# Designing a nanobody against a WYL domain-containing protein from Pirellulaceae

Target: MNRIKSSQQASSRSHAISRVRQQVSKAMRDPDRWVIRITYRDADGVVTDRRVSPTRWKNDYLFRALCTGRGDHRQFDIRRIESIKLDNAADVLMHEGVIKK

Starting nanobody, numbered sequentially like the target: QVKLEESGGGLVQAGGSLRLSCAASERSLRFLPVAWFRQAPGAEREFVAVILGMRGGPYYADSVKGRFTISRDNAKVTVYLQMNNLKREDTAVYFCAVIDLFATGSNLLDNAYWGQGTQVTVSS

Computed backbone of the complex, before any changes:
């Protein structure tokens, strides 16, 4: 039981990281259409929930993203992303009442 | 401090054309969606068009679709609204807004950067 459970957790974590990488890359390839919304735990344990726009990979785990409307960039580690959603920017604007009809 | 400057408004006969411009003071805003809104006297502000980034969108209100075109220049400094086949119903003050998708608040329009507006008046 414990070995099987441990193996399934390792495989699930690997698939989760792979899915995060795919979603970050998708948003990076078409930043006009996609933003990502992430829950992120930094090295100090501080949790944030924010929209970011990935701009480039630094390596297999680290990417840089626009994180403010004033063009500030931050580095993110996909292993520290606790949740991720790929948001269509137009859908966000419709939901928030910017786009109507 | 962020500043938006609208220009290009004026008086035009029905069926005519105008091009509005919206220039942001900071190039850092060039990645954000830019929307045009309009407000006629006694009416609520209504959405006209939005461009999401370089090529994202554009999206239009049904009332202007096919007549208005939103675009962004190559340097992404200025957003344009080309208004063709203007009608009396298009008479309004036109505002540009830069939408901060990264704002932590829930109301994007309240957190947007707004211009002062430019008057468009369409005579018959």
């Amino acid at each position: 039981m414990n070995r099987i459970k441990s193996s399934q957790q390792a495989s699930s974590r690997s698939h989760a990281i792979s899915r995060v990488r795919q979603q970050v890359s998708k948003a990076m390839r078409d930043p006009d259409r996609w933003v990502i919304r992430i829950t992120y735990r930094d090295a100090d344990g501080v949790v944030t929930d924010r929209r970011v726009s990935p701009t480039r990979w630094k390596n297999d785990y680290l990417f840089r993203a626009l994180c403010t409307g004033r063009g500030d960039h931050r580095q993110f580690d996909i292993r520290r992303i606790e949740s991720i959603k790929l948001d269509n920017a137009a859908d966000v604007l419709m939901h928030e009442g910017v786009i109507k009809k | 401090q962020v500043k938006l400057e609208e220009s290009g408004g004026g008086l035009v006969q029905a069926g005519g054309s105008l091009r509005l411009s919206c220039a942001a003071s900071e190039r850092s805003l060039r990645f954000l969606p830019v929307a045009w809104f309009r407000q006629a006297p006694g009416a609520e502000r209504e959405f006209v068009a939005v461009i999401l980034g370089m090529r994202g969108g554009p999206y239009y209100a049904d009332s202007v679709k096919g007549r208005f075109t939103i675009s962004r220049d190559n340097a992404k400094v200025t957003v344009y609204l080309q208004m063709n086949n203007l009608k009396r119903e298009d008479t309004a003050v036109y505002f540009c807004a830069v939408i901060d998708l990264f704002a932590t608040g829930s109301n994007l329009l309240d957190n947007a950067y707004w211009g002062q507006g430019t008057q468009v008046t369409v005579s018959s």

All structures and binding outcomes here are computed predictions, not measurements.

## What do Gly56Lys, Phe102Asn and Leu108Arg do?

This mutant is expected to be a far weaker binder than the template (the best design so far, here the starting nanobody). In the template, Phe102 in CDR3 lies against target Arg51 to Ser53 and Leu66 to Gly69, Leu108 touches target Glu96, and the backbone of Gly56 in CDR2 hydrogen-bonds to target Asp32. The mutant has no reliable placement. Losing the broadly packed ring is a plausible cause, but any of the mutations could contribute.

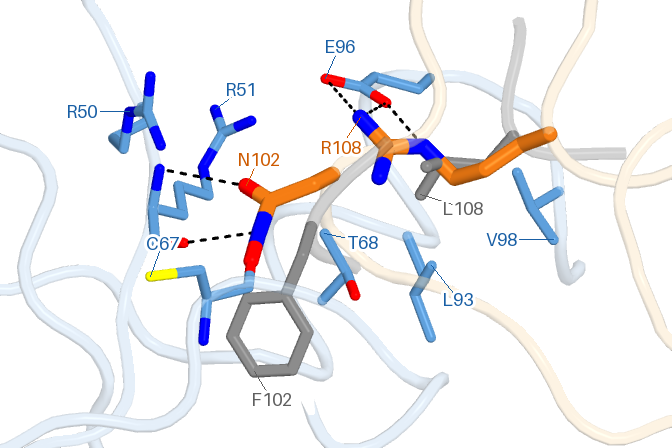
Phe102Asn and Leu108Arg near target Arg51, Cys67 and Glu96, with old side chains gray, new ones orange and target residues blue. Only one of the repeated predictions is pictured each time, with dashes for its possible hydrogen bonds; a bond that most other predictions lack is treated as absent in the text.

## How does the nanobody take Ala35Ile, Gly53Arg and Phe102Ser?

Predicted binding is much weaker, with no dependable pose. Ala35 in CDR1 and Gly53 in CDR2 only graze target Val98 and Asp32, respectively. Larger residues may crowd these spots, while serine is too small to cover the surface under Phe102.

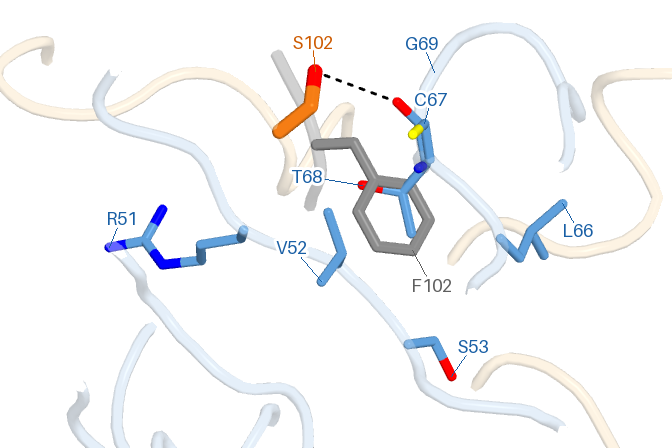
Phe102Ser beside target Arg51 to Ser53 and Leu66 to Gly69.

## What comes of Asp100Asn, Leu101Glu and Phe102Leu?

A far weaker binder is expected, and its position is uncertain. In this CDR3 stretch, Asp100 hydrogen-bonds to the backbone of target Gly69, while Leu101 bonds through its backbone to target Arg51 and rests on Leu93. Glutamate probably suits that nonpolar neighbor poorly, and leucine lacks the flat face of Phe102.

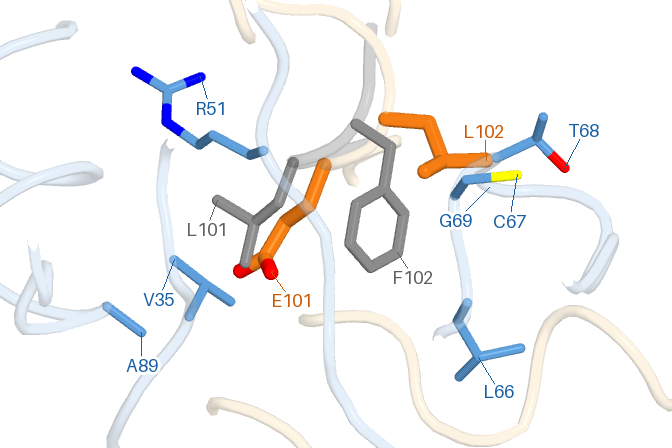
Phe102Leu and Leu101Glu, laid onto the earlier design's pose, near target Arg51, Leu66 and Ala89.

## Does Met54Ala make a difference?

Predicted binding is about the same, so the template stays. This CDR2 residue hydrogen-bonds to target Asp32 through its backbone, which alanine does too. Framework Phe47 picks up contact with target Lys100, without evident benefit.

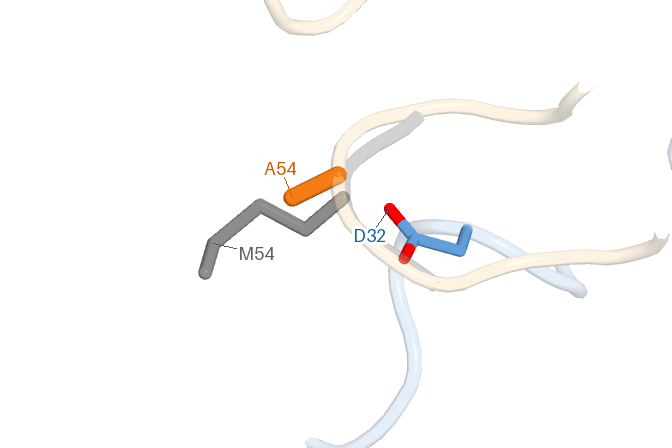
Met54Ala beside target Asp32.

## What about Leu52Met, Leu101Ile and Phe102Tyr?

The mutant is expected to be a stronger binder and becomes the template. In CDR2, Met52 trades leucine's contact with target Ala90 for Asp32, Ala89 and Leu93. Ile101 keeps the backbone bond to target Arg51 and extends its packing from Leu93 to Ala89 and Val92. Tyr102 retains most of the ring's contacts and adds a hydrogen bond to target Ser53.

Nearby, the nanobody's Asp100 gains a bond to target Thr68, while its Leu32 leaves target Gly69. Fuller packing and the added bonds may both help, but no mutation can be credited alone.

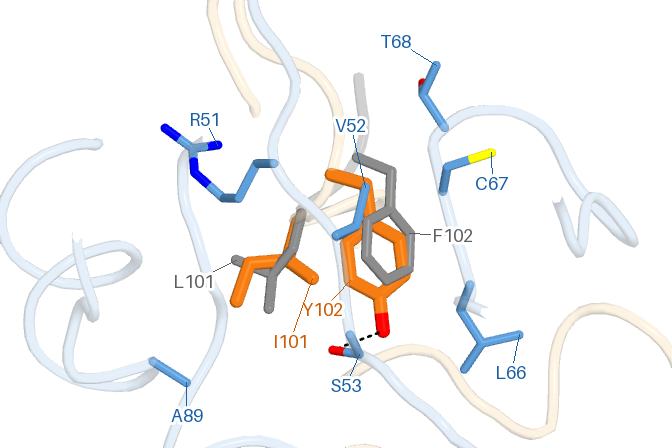
Phe102Tyr and Leu101Ile with target Arg51, Ser53, Leu66 and Ala89.

## How do Asp100Thr, Tyr102Glu and Thr104Ala fare?

The prediction is for much weaker binding, without a trustworthy pose. These CDR3 mutations replace the aspartate bonded to target Thr68 and Gly69, remove the ring, and shorten a residue resting on target Arg37 and Arg51. Glutamate might seem a good partner for Arg51, but it apparently cannot make up for these losses.

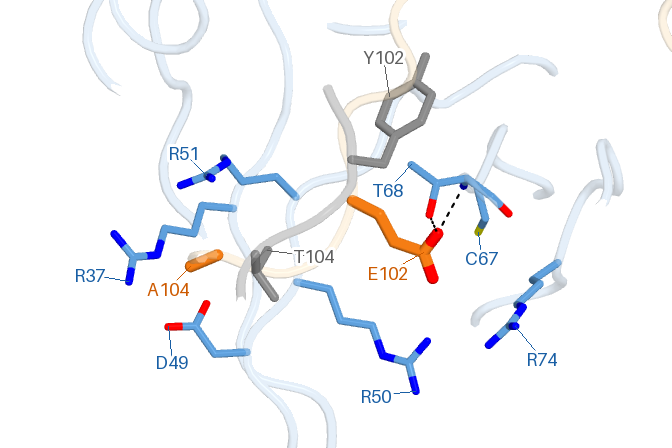
Tyr102Glu and Thr104Ala near target Arg37, Arg51 and Thr68.

## What follows from Glu26Asp, Ser106Gly and Leu108Ile?

This is expected to be a far weaker binder. Asp26 in CDR1 keeps the salt bridge to target Arg70, Ile108 still meets target Glu96, and Gly106 gives up only a faint touch on Glu96. Elsewhere, the nanobody's Val2, Phe37 and Gly53 lose contact with target Arg70, Val98 and Asp32, respectively. The new residues may shift the loops, though their own contacts hardly explain the drop.

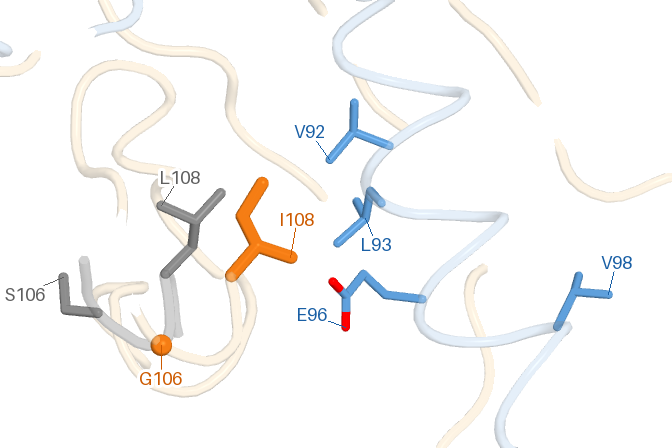
Leu108Ile and Ser106Gly near target Leu93, Glu96 and Val98.

## What happens with Ser28Gly, Asp100Thr and Tyr102Arg?

Modelled binding falls steeply, and no pose is convincing. Ser28 in CDR1 only brushes target Arg70 and Gly71, so the CDR3 mutations are likelier causes. They disturb the bonds to target Thr68 and Ser53 and would put a positive charge beside target Arg51.

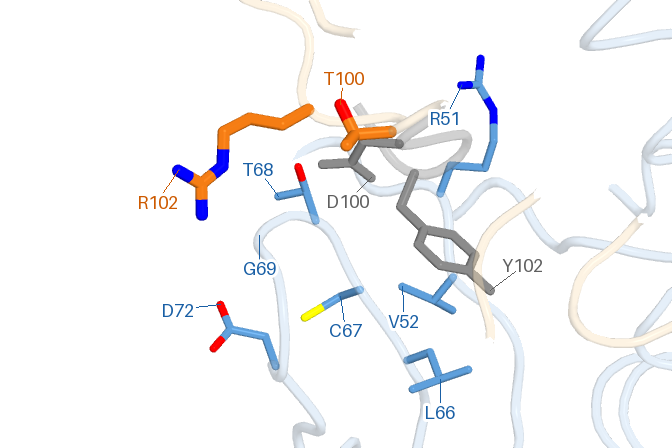
Tyr102Arg and Asp100Thr, laid onto the earlier design's pose, near target Arg51, Thr68 and Gly69.

## What is the effect of Leu32Phe?

A stronger binder is expected, and Phe32 is carried forward. Leucine at this CDR1 position has no lasting target contact, whereas the ring reaches target Gly71. Glycine leaves its backbone exposed, which likely suits a flat side chain. The nanobody's Ser28 also settles against Gly71, and its Tyr113 bonds to the backbone of target Gly69, although its Val2 and Gly53 lose their contacts.

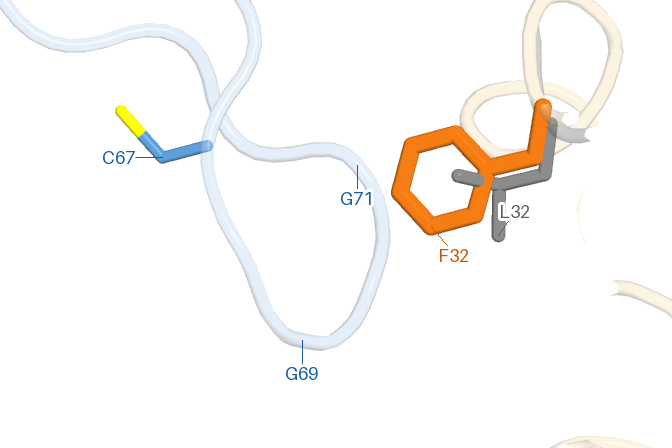
Leu32Phe with target Cys67, Gly69 and Gly71.

## Does Leu108Val change anything?

The mutant is expected to be a weaker binder. Both residues pack against target Glu96, so the contacts offer no clear explanation. Leucine's shape may simply fit this part of CDR3 better.

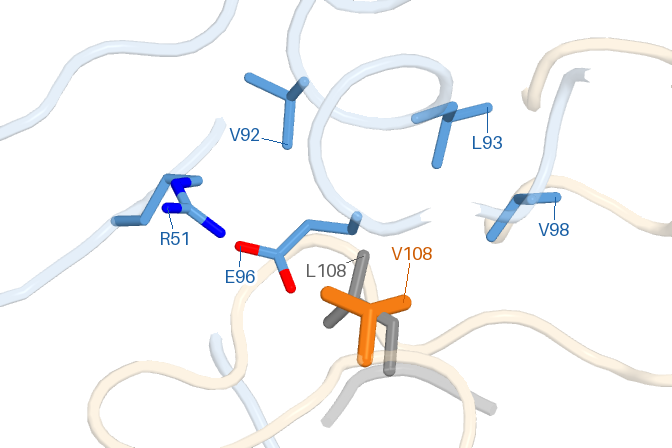
Leu108Val near target Val92, Leu93 and Glu96.

## Where do Tyr102Asp, Leu109Lys and Tyr113Phe lead?

They lead to far weaker predicted binding and an unresolved pose. In CDR3, aspartate replaces the packed ring, lysine brings charge to a contact with nonpolar target Val98, and phenylalanine lacks the hydroxyl for bonding to target Gly69. Each could be costly.

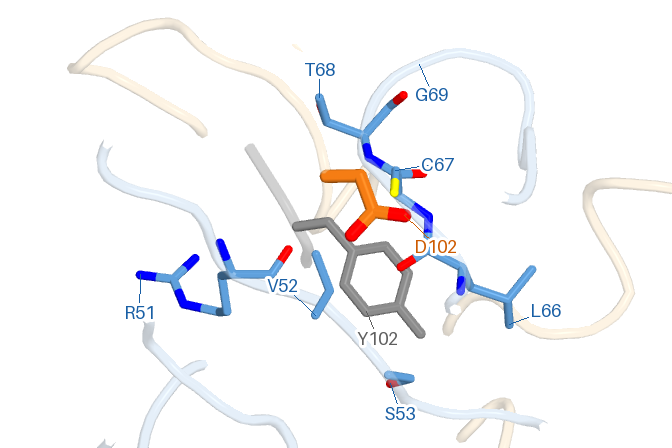
Tyr102Asp, laid onto the earlier design's pose, with target Arg51, Ser53 and Leu66.

## How does the mutant with Ser28Thr, Ile101Leu and Tyr102Val compare?

It is expected to be a much weaker binder. Leu101 keeps isoleucine's partners, and Val102 touches the same residues as tyrosine but cannot bond to target Ser53. Thr28 stays on target Gly71 yet loses the bond to the Arg70 backbone. The nanobody's Leu29 and Asp100 also let go of target Arg70 and Thr68, respectively. Keeping the same neighbors seems insufficient when hydrogen bonds disappear.

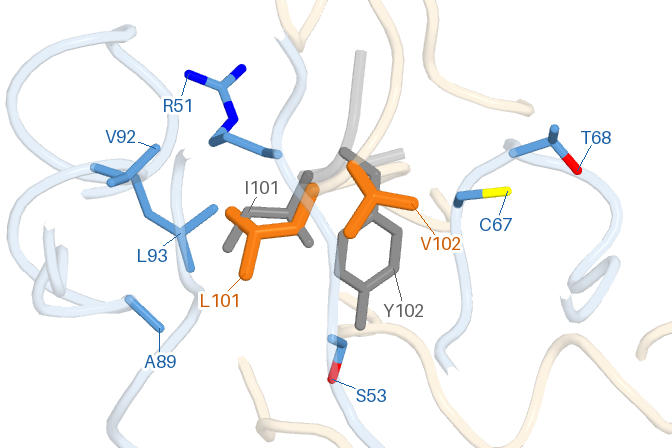
Tyr102Val and Ile101Leu with target Ser53, Thr68 and Val92.

## What results from Met54Ile, Arg55Leu and Leu109Phe?

Binding is predicted to be far weaker. In CDR2, Ile54 loses the backbone bond to target Asp32, while Leu55 keeps its own but removes a positive charge near that acid. Phe109 only skims target Glu96 to Val98, where leucine sits firmly on Val98. Since alanine is tolerated at 54, any harm there may come from isoleucine's branched shape.

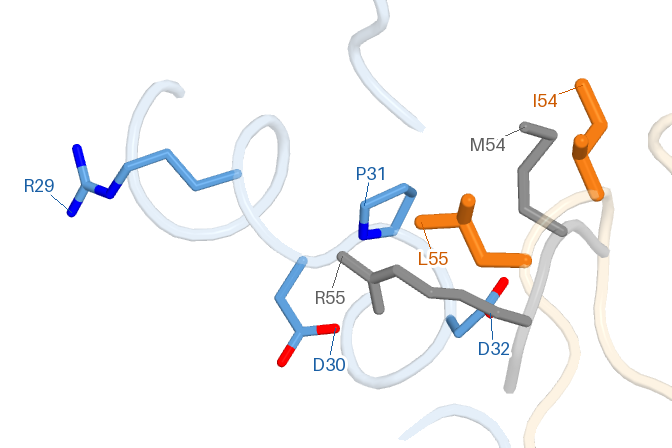
Arg55Leu and Met54Ile near target Pro31 and Asp32.

## Does Thr104Val matter?

Expected binding is essentially unchanged, and the template is kept. The similarly shaped valine still lies on target Arg37 and Arg51 and adds Arg50, while the nanobody's Ala103 loses a backbone bond to Arg51. These effects may cancel.

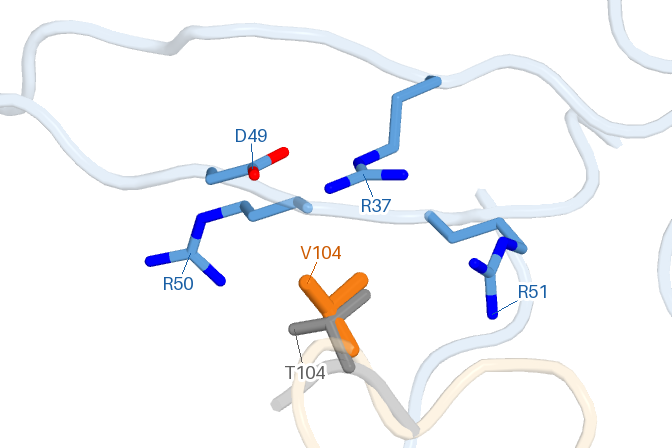
Thr104Val with target Arg37, Arg50 and Arg51.

## What does Leu108Arg do by itself?

It is expected to make a far weaker binder. Arginine forms a salt bridge with target Glu96 but also comes close to the positive target Arg51. Repulsion, or the loss of leucine's fit, may outweigh the new pairing.

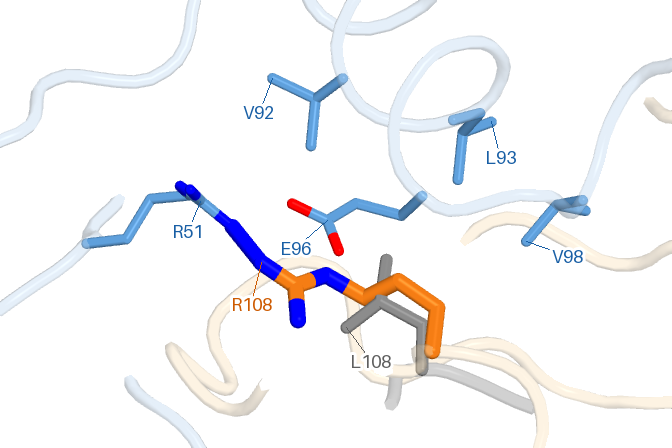
Leu108Arg with target Arg51, Leu93 and Glu96.

## How does Ile99Trp turn out?

Predicted binding drops sharply, leaving no credible pose. Ile99 in CDR3 packs against target Val98, and the much bulkier tryptophan probably does not fit there.

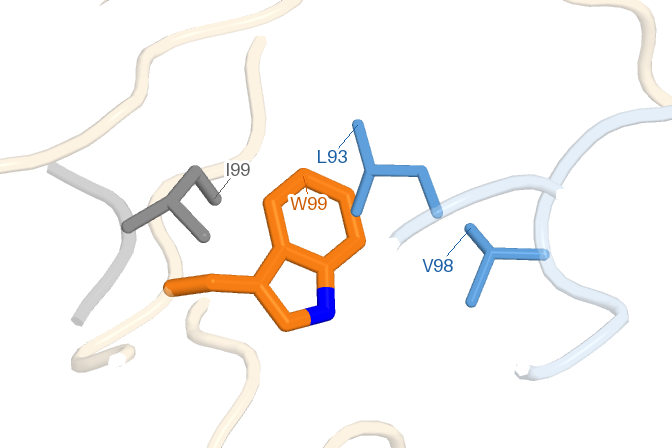
Ile99Trp near target Leu93 and Val98.

## What do Phe31Asn, Gly57Thr and Thr104Val do together?

This mutant is expected to be a stronger binder and becomes the template. Gly57 in CDR2 has no stable target contact, but Thr57 packs on target Asp32 and hydrogen-bonds to it through both backbone and side chain. The nanobody's Arg55 now packs there too. Asn31 in CDR1 largely gives up phenylalanine's contact with target Leu66, and Val104 again adds target Arg50. Because Thr104Val alone makes little difference, Thr57 is a plausible source of the gain, though it is not tested separately.

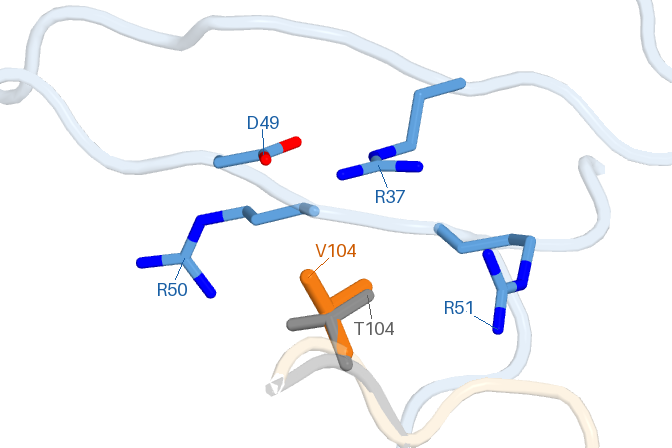
Thr104Val beside target Arg37, Asp49, Arg50 and Arg51.

## What is the outcome of Phe32His, Leu108Phe and Tyr113Met?

A much weaker binder is expected. His32 keeps target Gly69 but loses phenylalanine's contacts with Leu66 and Gly71, and Met113 loses the bond to Gly69. Phe108 moves from target Glu96 to Arg51, Ala89 and Val92, possibly displacing the nanobody's Ile101, which no longer reaches Val92.

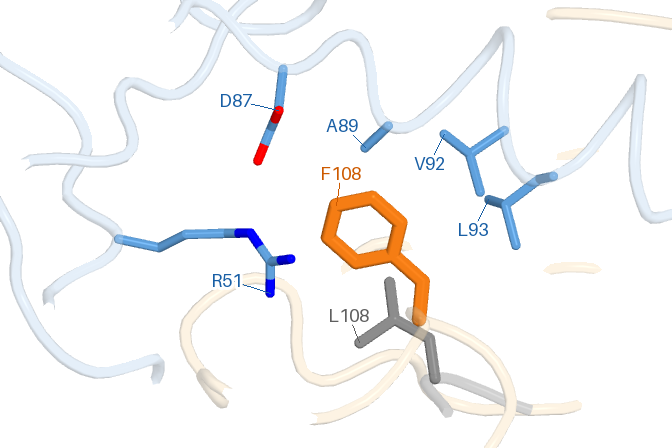
Leu108Phe, with the old binder laid onto the new pose, near target Arg51, Ala89 and Val92.

## Which design comes out best?

The best design carries Phe31Asn, Leu32Phe, Leu52Met, Gly57Thr, Leu101Ile, Phe102Tyr and Thr104Val. It is expected to be a far stronger binder than the starting nanobody, and its interface is predicted with confidence.

Final sequence: QVKLEESGGGLVQAGGSLRLSCAASERSLRNFPVAWFRQAPGAEREFVAVIMGMRGTPYYADSVKGRFTISRDNAKVTVYLQMNNLKREDTAVYFCAVIDIYAVGSNLLDNAYWGQGTQVTVSS

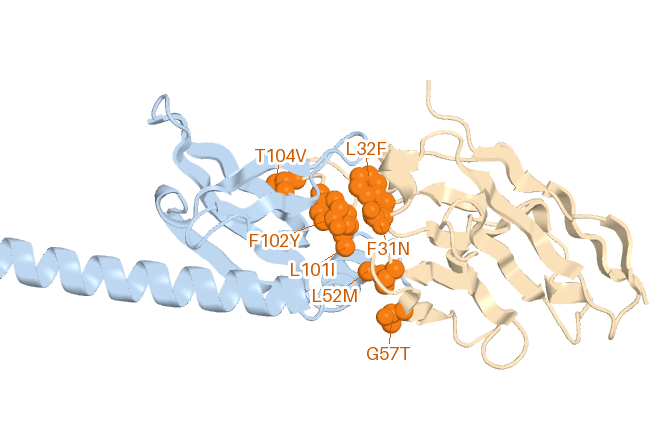
The final complex, with the target pale blue, the binder pale orange and side chains that differ from the start as orange spheres.

## What does this target want from a binder?

The predictions favor an aromatic residue at nanobody position 102, lying across target Arg51 to Ser53 and Leu66 to Thr68, with tyrosine also bonding to Ser53. Every mutant lacking that ring fares far worse, though each carries other mutations too.

Along target Thr68 to Gly71, the favored arrangement has Phe32 for packing, Asp100, Ser28 and Tyr113 for hydrogen bonds, and Glu26 to pair with Arg70. Target Asp32 is held by the CDR2 backbone from positions 54 to 57 and by the hydroxyl of Thr57. Medium-sized nonpolar side chains suit the rest: Met52 and Ile101 on target Ala89 and Leu93, Ile99 and Leu109 on Val98, and Leu108 on Glu96.

Alanine at 54 and valine at 104 appear tolerated. The predictions argue against tryptophan's bulk at 99, against shortening Leu108, and against placing arginine at 108, where a salt bridge comes with a like charge close by.